Substitutions in a minibinder against NEURL4

The target was human Neuralized-like protein 4 (NEURL4).

Target sequence: TLEFLENHGKNILLSNGNRTATRVASYNQGIVVINQPLVPQLLVQVRIDFLNRQWTSSLVLGVITCAPERLNFPASACALKRAAWLLRGRGVFHNGLKICEKFGPNLDTCPEGTILGLRLDSSGGLHLHVNGVDQGVAVPDVPQPCHALVDLYGQCEQVTIVNP

Starting binder sequence: DELERKIEEIIYRAFELVEKGELEEALELIVEAIRLAVENKDKDLLVWAIYIIANIAQELGDPELLEKVLELAEEAYELTKDPEIKWLIEYLEKDL

The predicted pose of the binder on its target:
């Protein structure tokens, strides 16, 4: 069963059998990781439950390719120094380097109720799904194993893992 | 340890400046961070700093700077043997 790992950002409270993550303070320290690595048959989906529009930036979505159980998380996903492939706003980033200027919808404008999904294709391509619709390959060849990551940043205060 | 934290803070500050569009100031900071990381023999911070200077060079669109960053990345690879630097070199070479 998909759950968020107990190792998470310090402002996160897990509930609903560790399937719901809530950022309970500040605007950061909200990194959560899915407990199973991505495989081609697995679509990991989260629903945006609560947003606080006083912030201009919202959640970051992506994968890490290092072992997540003992990882020391920075304050935000954008400060992950290695082994990170991130979707932020409309951009795709690897370890702080912008590798794609525009991909998919702008995550900063996704409303409450949006369901965001990540999966690998058979070639190791990382796909973003939005409300069940495949947005295509964000990253063409992600090293495996990798784990899905959500940073409940800024606007995003709560997400819940949902079944496809 | 204290120097390692200082280097890390400089790199993160440079990243924040890039996010604000203050590219020239970010460049000045990241060059200093690279120098300190090399002197301190901090391989992990060197790798991260090289990624950040590559991003800055890309955002500035300066081909001369991109060539210098590629040279720095090649030197960093010799110092660290980190496969993430090898990935970066291959990425940068596509644009040169």
């Amino acid at each position: 069963t998909l759950e968020f790992l107990e190792n998470h950002g310090k402002n996160i409270l897990l509930s609903n059998g560790n399937r719901t993550a809530t950022r309970v303070a500040s605007y950061n320290q909200g990194i959560v990781v899915i407990n199973q690595p991505l495989v081609p048959q697995l679509l990991v989906q989260v629903r945006i439950d609560f947003l606080n529009r006083q912030w201009t930036s919202s959640l970051v979505l992506g994968v890490i390719t290092c072992a997540p159980e003992r990882l020391n998380f920075p304050a935000s996903a954008c400060a992950l120094k290695r082994a990170a492939w991130l979707l932020r706003g409309r951009g795709v980033f690897h370890n702080g380097l912008k590798i794609c200027e525009k991909f998919g919808p702008n995550l900063d404008t996704c409303p409450e109720g949006t369901i965001l999904g990540l999966r690998l294709d058979s070639s190791g391509g990382l796909h973003l799904h939005v409300n069940g619709v495949d947005q295509g390959v964000a990253v063409p060849d992600v090293p495996q194993p990798c784990h899905a990551l959500v940073d409940l940043y800024g606007q995003c205060e709560q997400v819940t893992i949902v079944n496809p | 340890d204290e120097l390692e934290r200082k280097i890390e803070e400089i790199i993160y500050r440079a990243f924040e400046l890039v996010e604000k569009g203050e590219l020239e100031e970010a460049l000045e900071l990241i060059v200093e961070a690279i120098r300190l990381a090399v002197e301190n023999k901090d391989k992990d911070l060197l790798v991260w700093a090289i990624y950040i200077i590559a991003n800055i060079a890309q955002e500035l669109g300066d081909p001369e700077l991109l060539e210098k960053v590629l040279e720095l990345a090649e030197e960093a690879y010799e110092l660290t043997k980190d496969p993430e630097i090898k990935w970066l070199i291959e990425y940068l070479e596509k644009d040169l």

Every effect reported here rests on a computed assessment of a predicted interface, so neither structures nor outcomes were measured.

1. Ile52Gln, in the binder's third helix, was predicted to be deleterious. Isoleucine had rested against target Gly96, and glutamine kept that contact while adding a hydrogen bond to the backbone of target Asn95. Elsewhere, binder Glu8 and Leu45 lost target Lys81, although binder Ile11 gained contact with target Ala79 and Lys81, and binder Tyr12 bonded to the target Ala75 backbone. The polar side chain may have shifted the binder into a poorer fit. The starting design remained the running best.

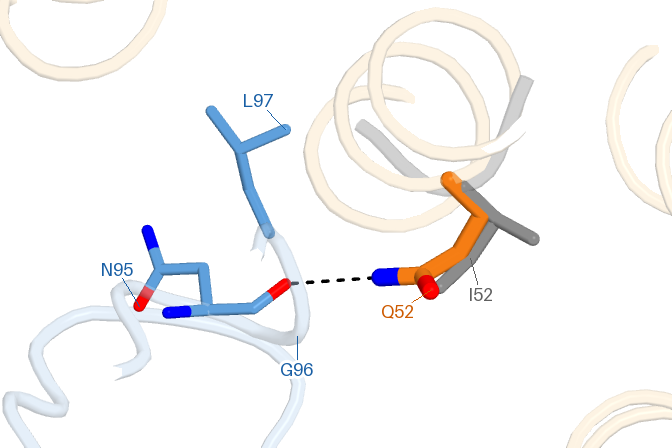
Ile52Gln beside target Asn95, Gly96 and Leu97, with the old side chain in gray, the new one in orange and target residues in blue. Here and below, any dashes link polar atoms that lie close in one sampled model; some don't hold up in repeat predictions, and the text doesn't count them.

2. Glu19Asp, Asp44Glu and Leu96Lys together were predicted to be strongly beneficial. In the first helix, the shorter Asp19 preserved a salt bridge to target Arg88. In the third, the longer Glu44 traded a salt bridge with target Arg82 for packing against Lys81. The binder's terminal residue 96 had no lasting target contact in either form. Binder Tyr12 gained target Cys78, and binder Phe15 gained target Arg88 and Gly96, while binder Glu8 lost its packing against target Lys81 and binder Glu84 its salt bridge to target Arg82. Closer seating of the first helix might explain the gain, but no single substitution could be credited. All three were carried forward.

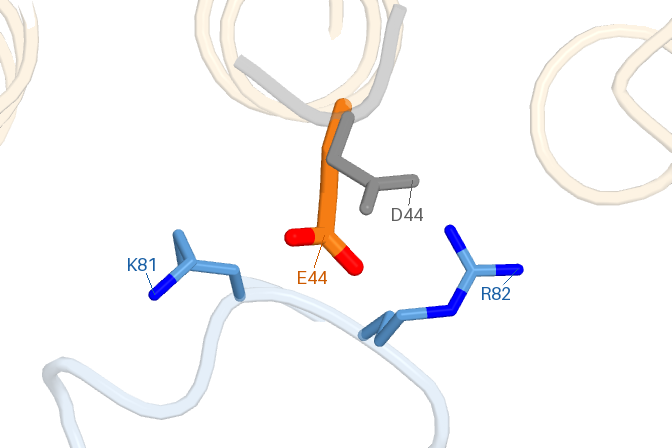
Asp44Glu with target Lys81 and Arg82.

3. The mutant combining Leu3Lys and Glu59Arg was predicted to be strongly deleterious. Position 3, in the first helix, stayed off the interface. In the third helix, Glu59 had paired with target Lys98 while lying near the like-charged target Glu101, and arginine engaged neither. Binder Glu8, Tyr12 and Phe15 lost contacts with target Lys81, Cys78 and Arg88, respectively, although binder Glu44 gained a salt bridge to target Arg82. Loosening of the first helix may have mattered, but its cause was unclear. Neither substitution was kept from this mutant.

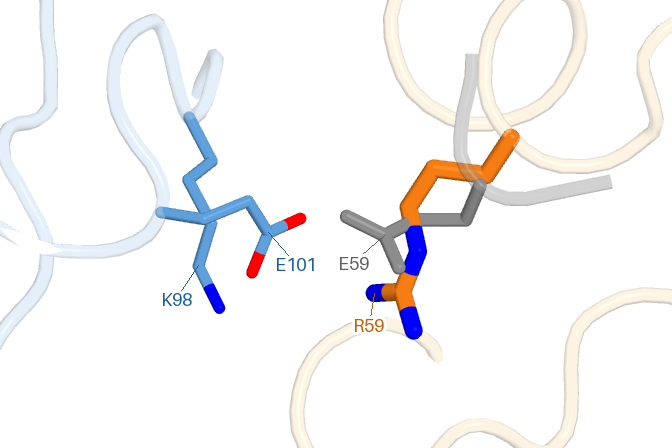
Glu59Arg with target Lys98 and Glu101.

4. Glu44Asp, Trp48Tyr and Lys96Leu were predicted to have a large deleterious effect. Two of these restored starting residues: Asp44 returned from target Lys81 to its salt bridge with Arg82, and terminal Leu96 remained unengaged. In the third helix, Trp48 had covered target Ala79 and Lys81, whereas tyrosine reached only Lys81. Binder Tyr12, Phe15 and Asn55 also lost packing. The broader indole ring may suit this patch better, though the accompanying reversions left that uncertain. The running best was unchanged.

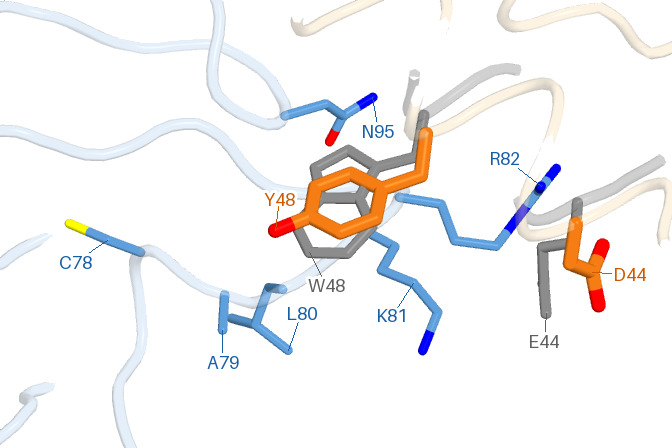
Trp48Tyr and Glu44Asp with target Cys78 through Arg82 and Asn95.

5. Val18Ser, Lys43Glu, Glu59Arg and Leu79Arg were predicted to be slightly beneficial as a set. Positions 18, 43 and 79, in the first, third and fourth helices, had no persistent target contact before or after. Arg59 again gave up the salt bridge to target Lys98, so that loss alone was unlikely to explain mutant 3. Binder Trp87 gained hydrophobic contact with target Leu97, while binder Phe15 lost target Arg88 and binder Asn55 lost its hydrogen bond to the target Gly96 backbone. These mixed changes gave no clear explanation. All four substitutions entered the running best.

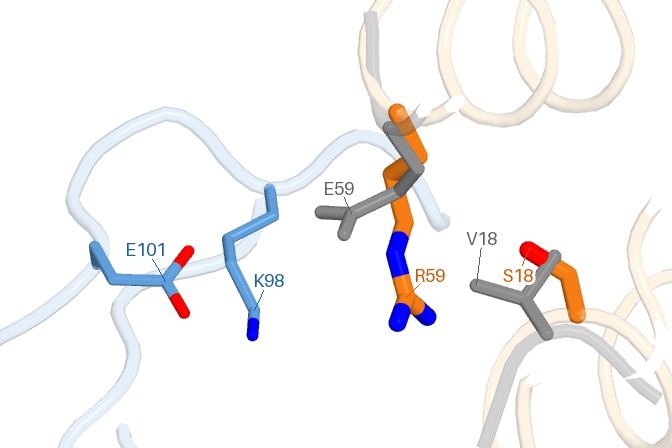
Glu59Arg and Val18Ser, shown with target Lys98 and Glu101.

6. Arg59Ala was predicted to be neutral. Neither side chain held a contact with the target, suggesting that arginine's length and charge contributed little at this third-helix site. The running best kept Arg59.

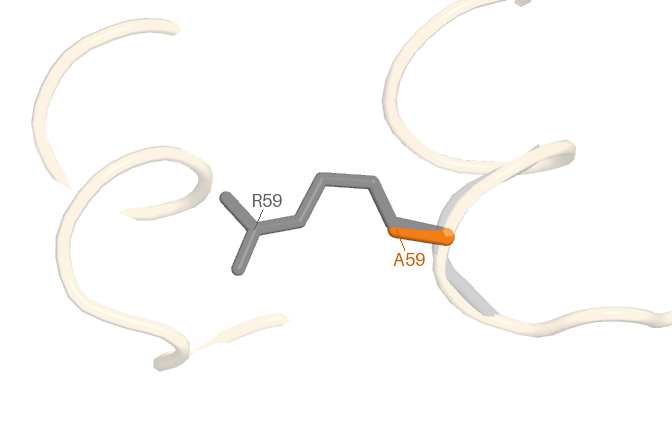
Arg59Ala, with no target residue near enough to draw.

7. For Leu3Lys with Lys20Glu, the predicted effect was neutral. Both first-helix positions remained clear of the target, although binder Trp48 gained a hydrogen bond to the target Asn95 backbone. Lys3 was thus tolerated here, which suggested that the penalty in mutant 3 depended on the surrounding sequence. The pair was not retained.

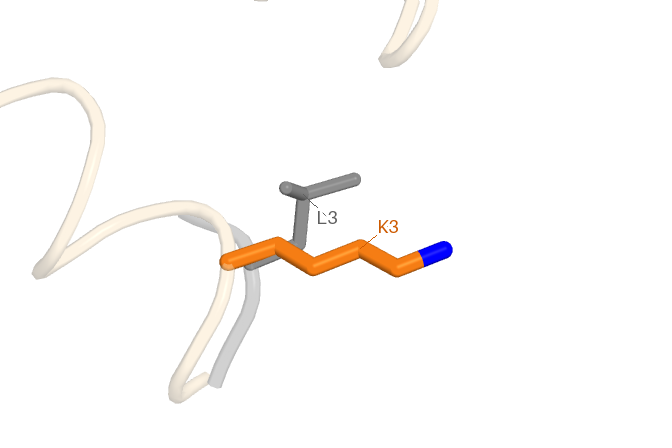
Leu3Lys, with no target residue within drawing range.

8. Glu28Arg, in the second helix, was predicted to be neutral. Neither the acidic nor the basic side chain had a regular partner on the target, which probably explained why reversing the charge mattered so little. Glu28 stayed.

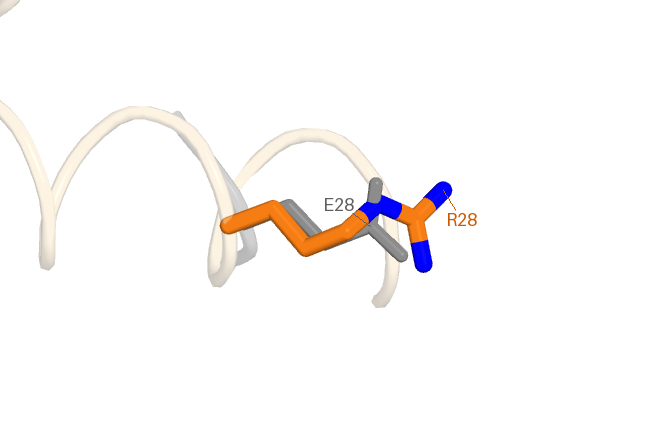
Glu28Arg, too far from the target for any of its residues to appear.

9. Tyr12Phe plus Tyr91Ile was predicted to be strongly deleterious. Tyr12, in the first helix, had lain against target Cys78 and Ala79, and Tyr91, in the fifth, against target Leu97 and Ile99. The mutant could not be placed reliably on the target, so its contacts were unknown. Removing the hydroxyl at 12, replacing the ring at 91 with a shorter branched group, or both could have been responsible. The running best kept both tyrosines.

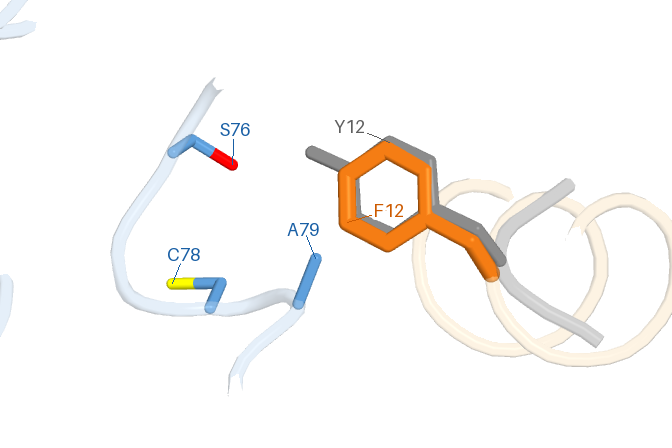
Tyr12Phe with target Ser76, Cys78 and Ala79.

10. Pairing Arg59Ala with Lys94Gln was predicted to be neutral. This removed positive charges from the third helix and the binder's tail, at sites where neither old nor new residues engaged the target consistently. The running best stood.

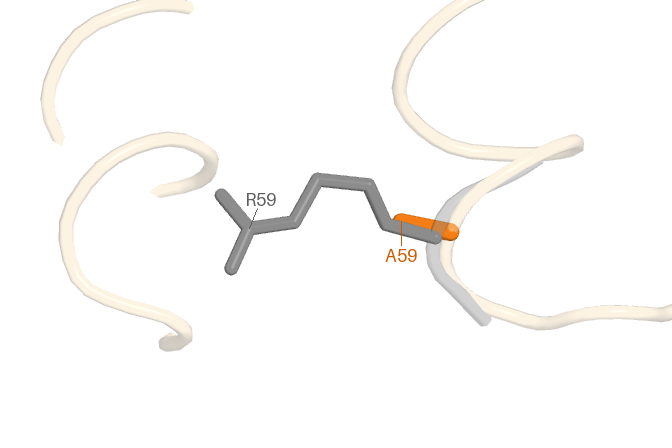
Arg59Ala, without target residues close enough to show.

11. Leu3Lys, Val47Ile and Arg59Ala in combination were predicted to be slightly beneficial. None of these positions maintained a target contact before or after, so the contacts did not explain the gain. Only Val47Ile, which added a methylene group in the third helix, had not appeared earlier, but this mutant did not isolate it. All three were carried into the running best.

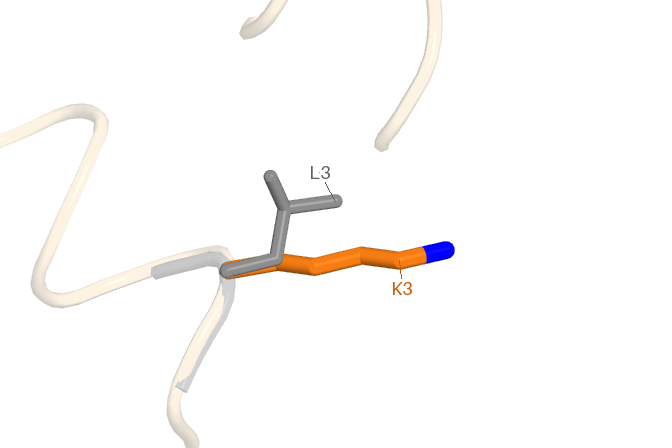
Leu3Lys, with no target residue nearby to display.

12. Lys20Glu alone was predicted to be neutral. As in mutant 7, this first-helix position formed no stable interaction with the target in either charge state. Lys20 was retained.

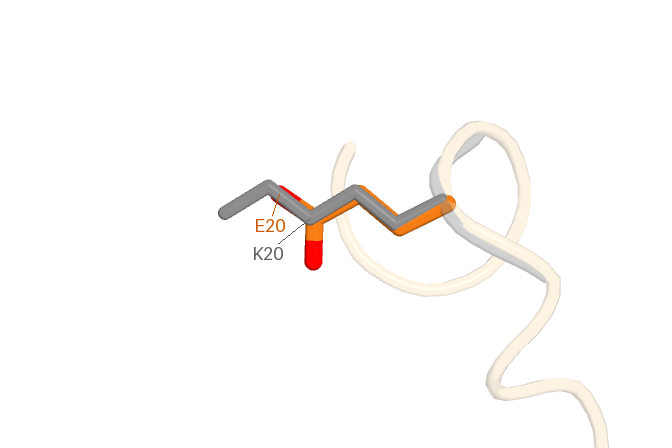
Lys20Glu, with the target beyond drawing range.

13. The mutant bearing Lys20Glu, Ile47Val and Lys94Gln was predicted to be neutral. All three sites stayed out of regular contact with the target. Restoring valine carried no evident cost in this combination, which cautioned against crediting Ile47 alone for mutant 11. The running best did not change.

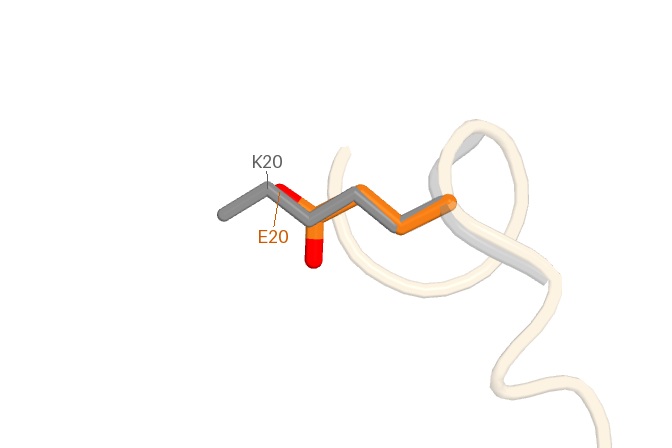
Lys20Glu, with no target residue close enough to include.

14. Glu84Tyr, in the fifth helix, was predicted to be deleterious. Glutamate had lain against target Arg82 and hydrogen-bonded to target His94, Asn95 and the Ala83 backbone. Tyrosine touched Arg82 and Ala83 but made none of those bonds, and binder Tyr51 also lost its hydrogen bond to target His94. New packing and a salt bridge between binder Glu44 and target Arg82 apparently did not compensate. This polar site seemed to favor a carboxylate over a bulky ring, and Glu84 was kept.

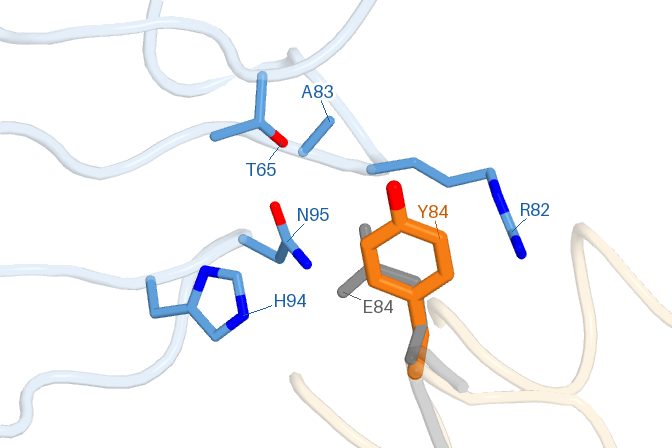
Glu84Tyr among target Thr65, Arg82, Ala83, His94 and Asn95.

Mutant 11 was the best design overall, with a confidently modelled interface and a large predicted improvement over the start. It carried Leu3Lys, Val18Ser, Glu19Asp, Lys43Glu, Asp44Glu, Val47Ile, Glu59Ala, Leu79Arg and Leu96Lys.

Final binder sequence: DEKERKIEEIIYRAFELSDKGELEEALELIVEAIRLAVENKDEELLIWAIYIIANIAQALGDPELLEKVLELAEEAYERTKDPEIKWLIEYLEKDK

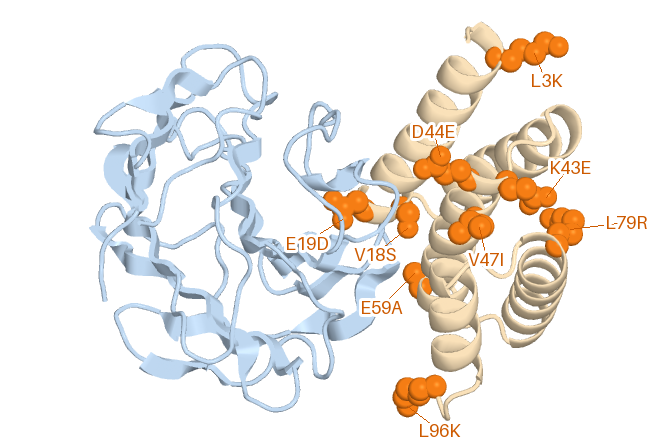
The final complex, with the target in pale blue, the binder in pale orange and side chains that differ from the start as orange spheres.

The predictions favored a binder presenting aromatic side chains from three helices. Binder Tyr12, Phe15 and Trp48 covered target Cys78, Ala79, Lys81 and Gly96, supported by the aliphatic Leu45 and Ile52. Binder Tyr51, Trp87 and Tyr91 covered target Trp85, His94, Leu97 and Ile99. The binder's acidic Glu8, Asp19 and Asp82 paired with target Lys81, Arg88 and Arg82, respectively. Its Glu84 carboxylate bonded to target Ala83, His94 and Asn95, and its Asn55 and Gln58 amides to the target Lys98 backbone. Many of these positions were never varied, so their roles rested on modelled contacts alone.

The largest predicted gain came with binder Asp19, Glu44 and Lys96 together, whereas charge changes at 20, 28 and 94 made little difference and the salt bridge from 59 appeared dispensable. The predictions disfavored glutamine at 52 and tyrosine at 84. They also disfavored the combinations that replaced Trp48, or Tyr12 and Tyr91, and in one background the pairing of Lys3 with Arg59.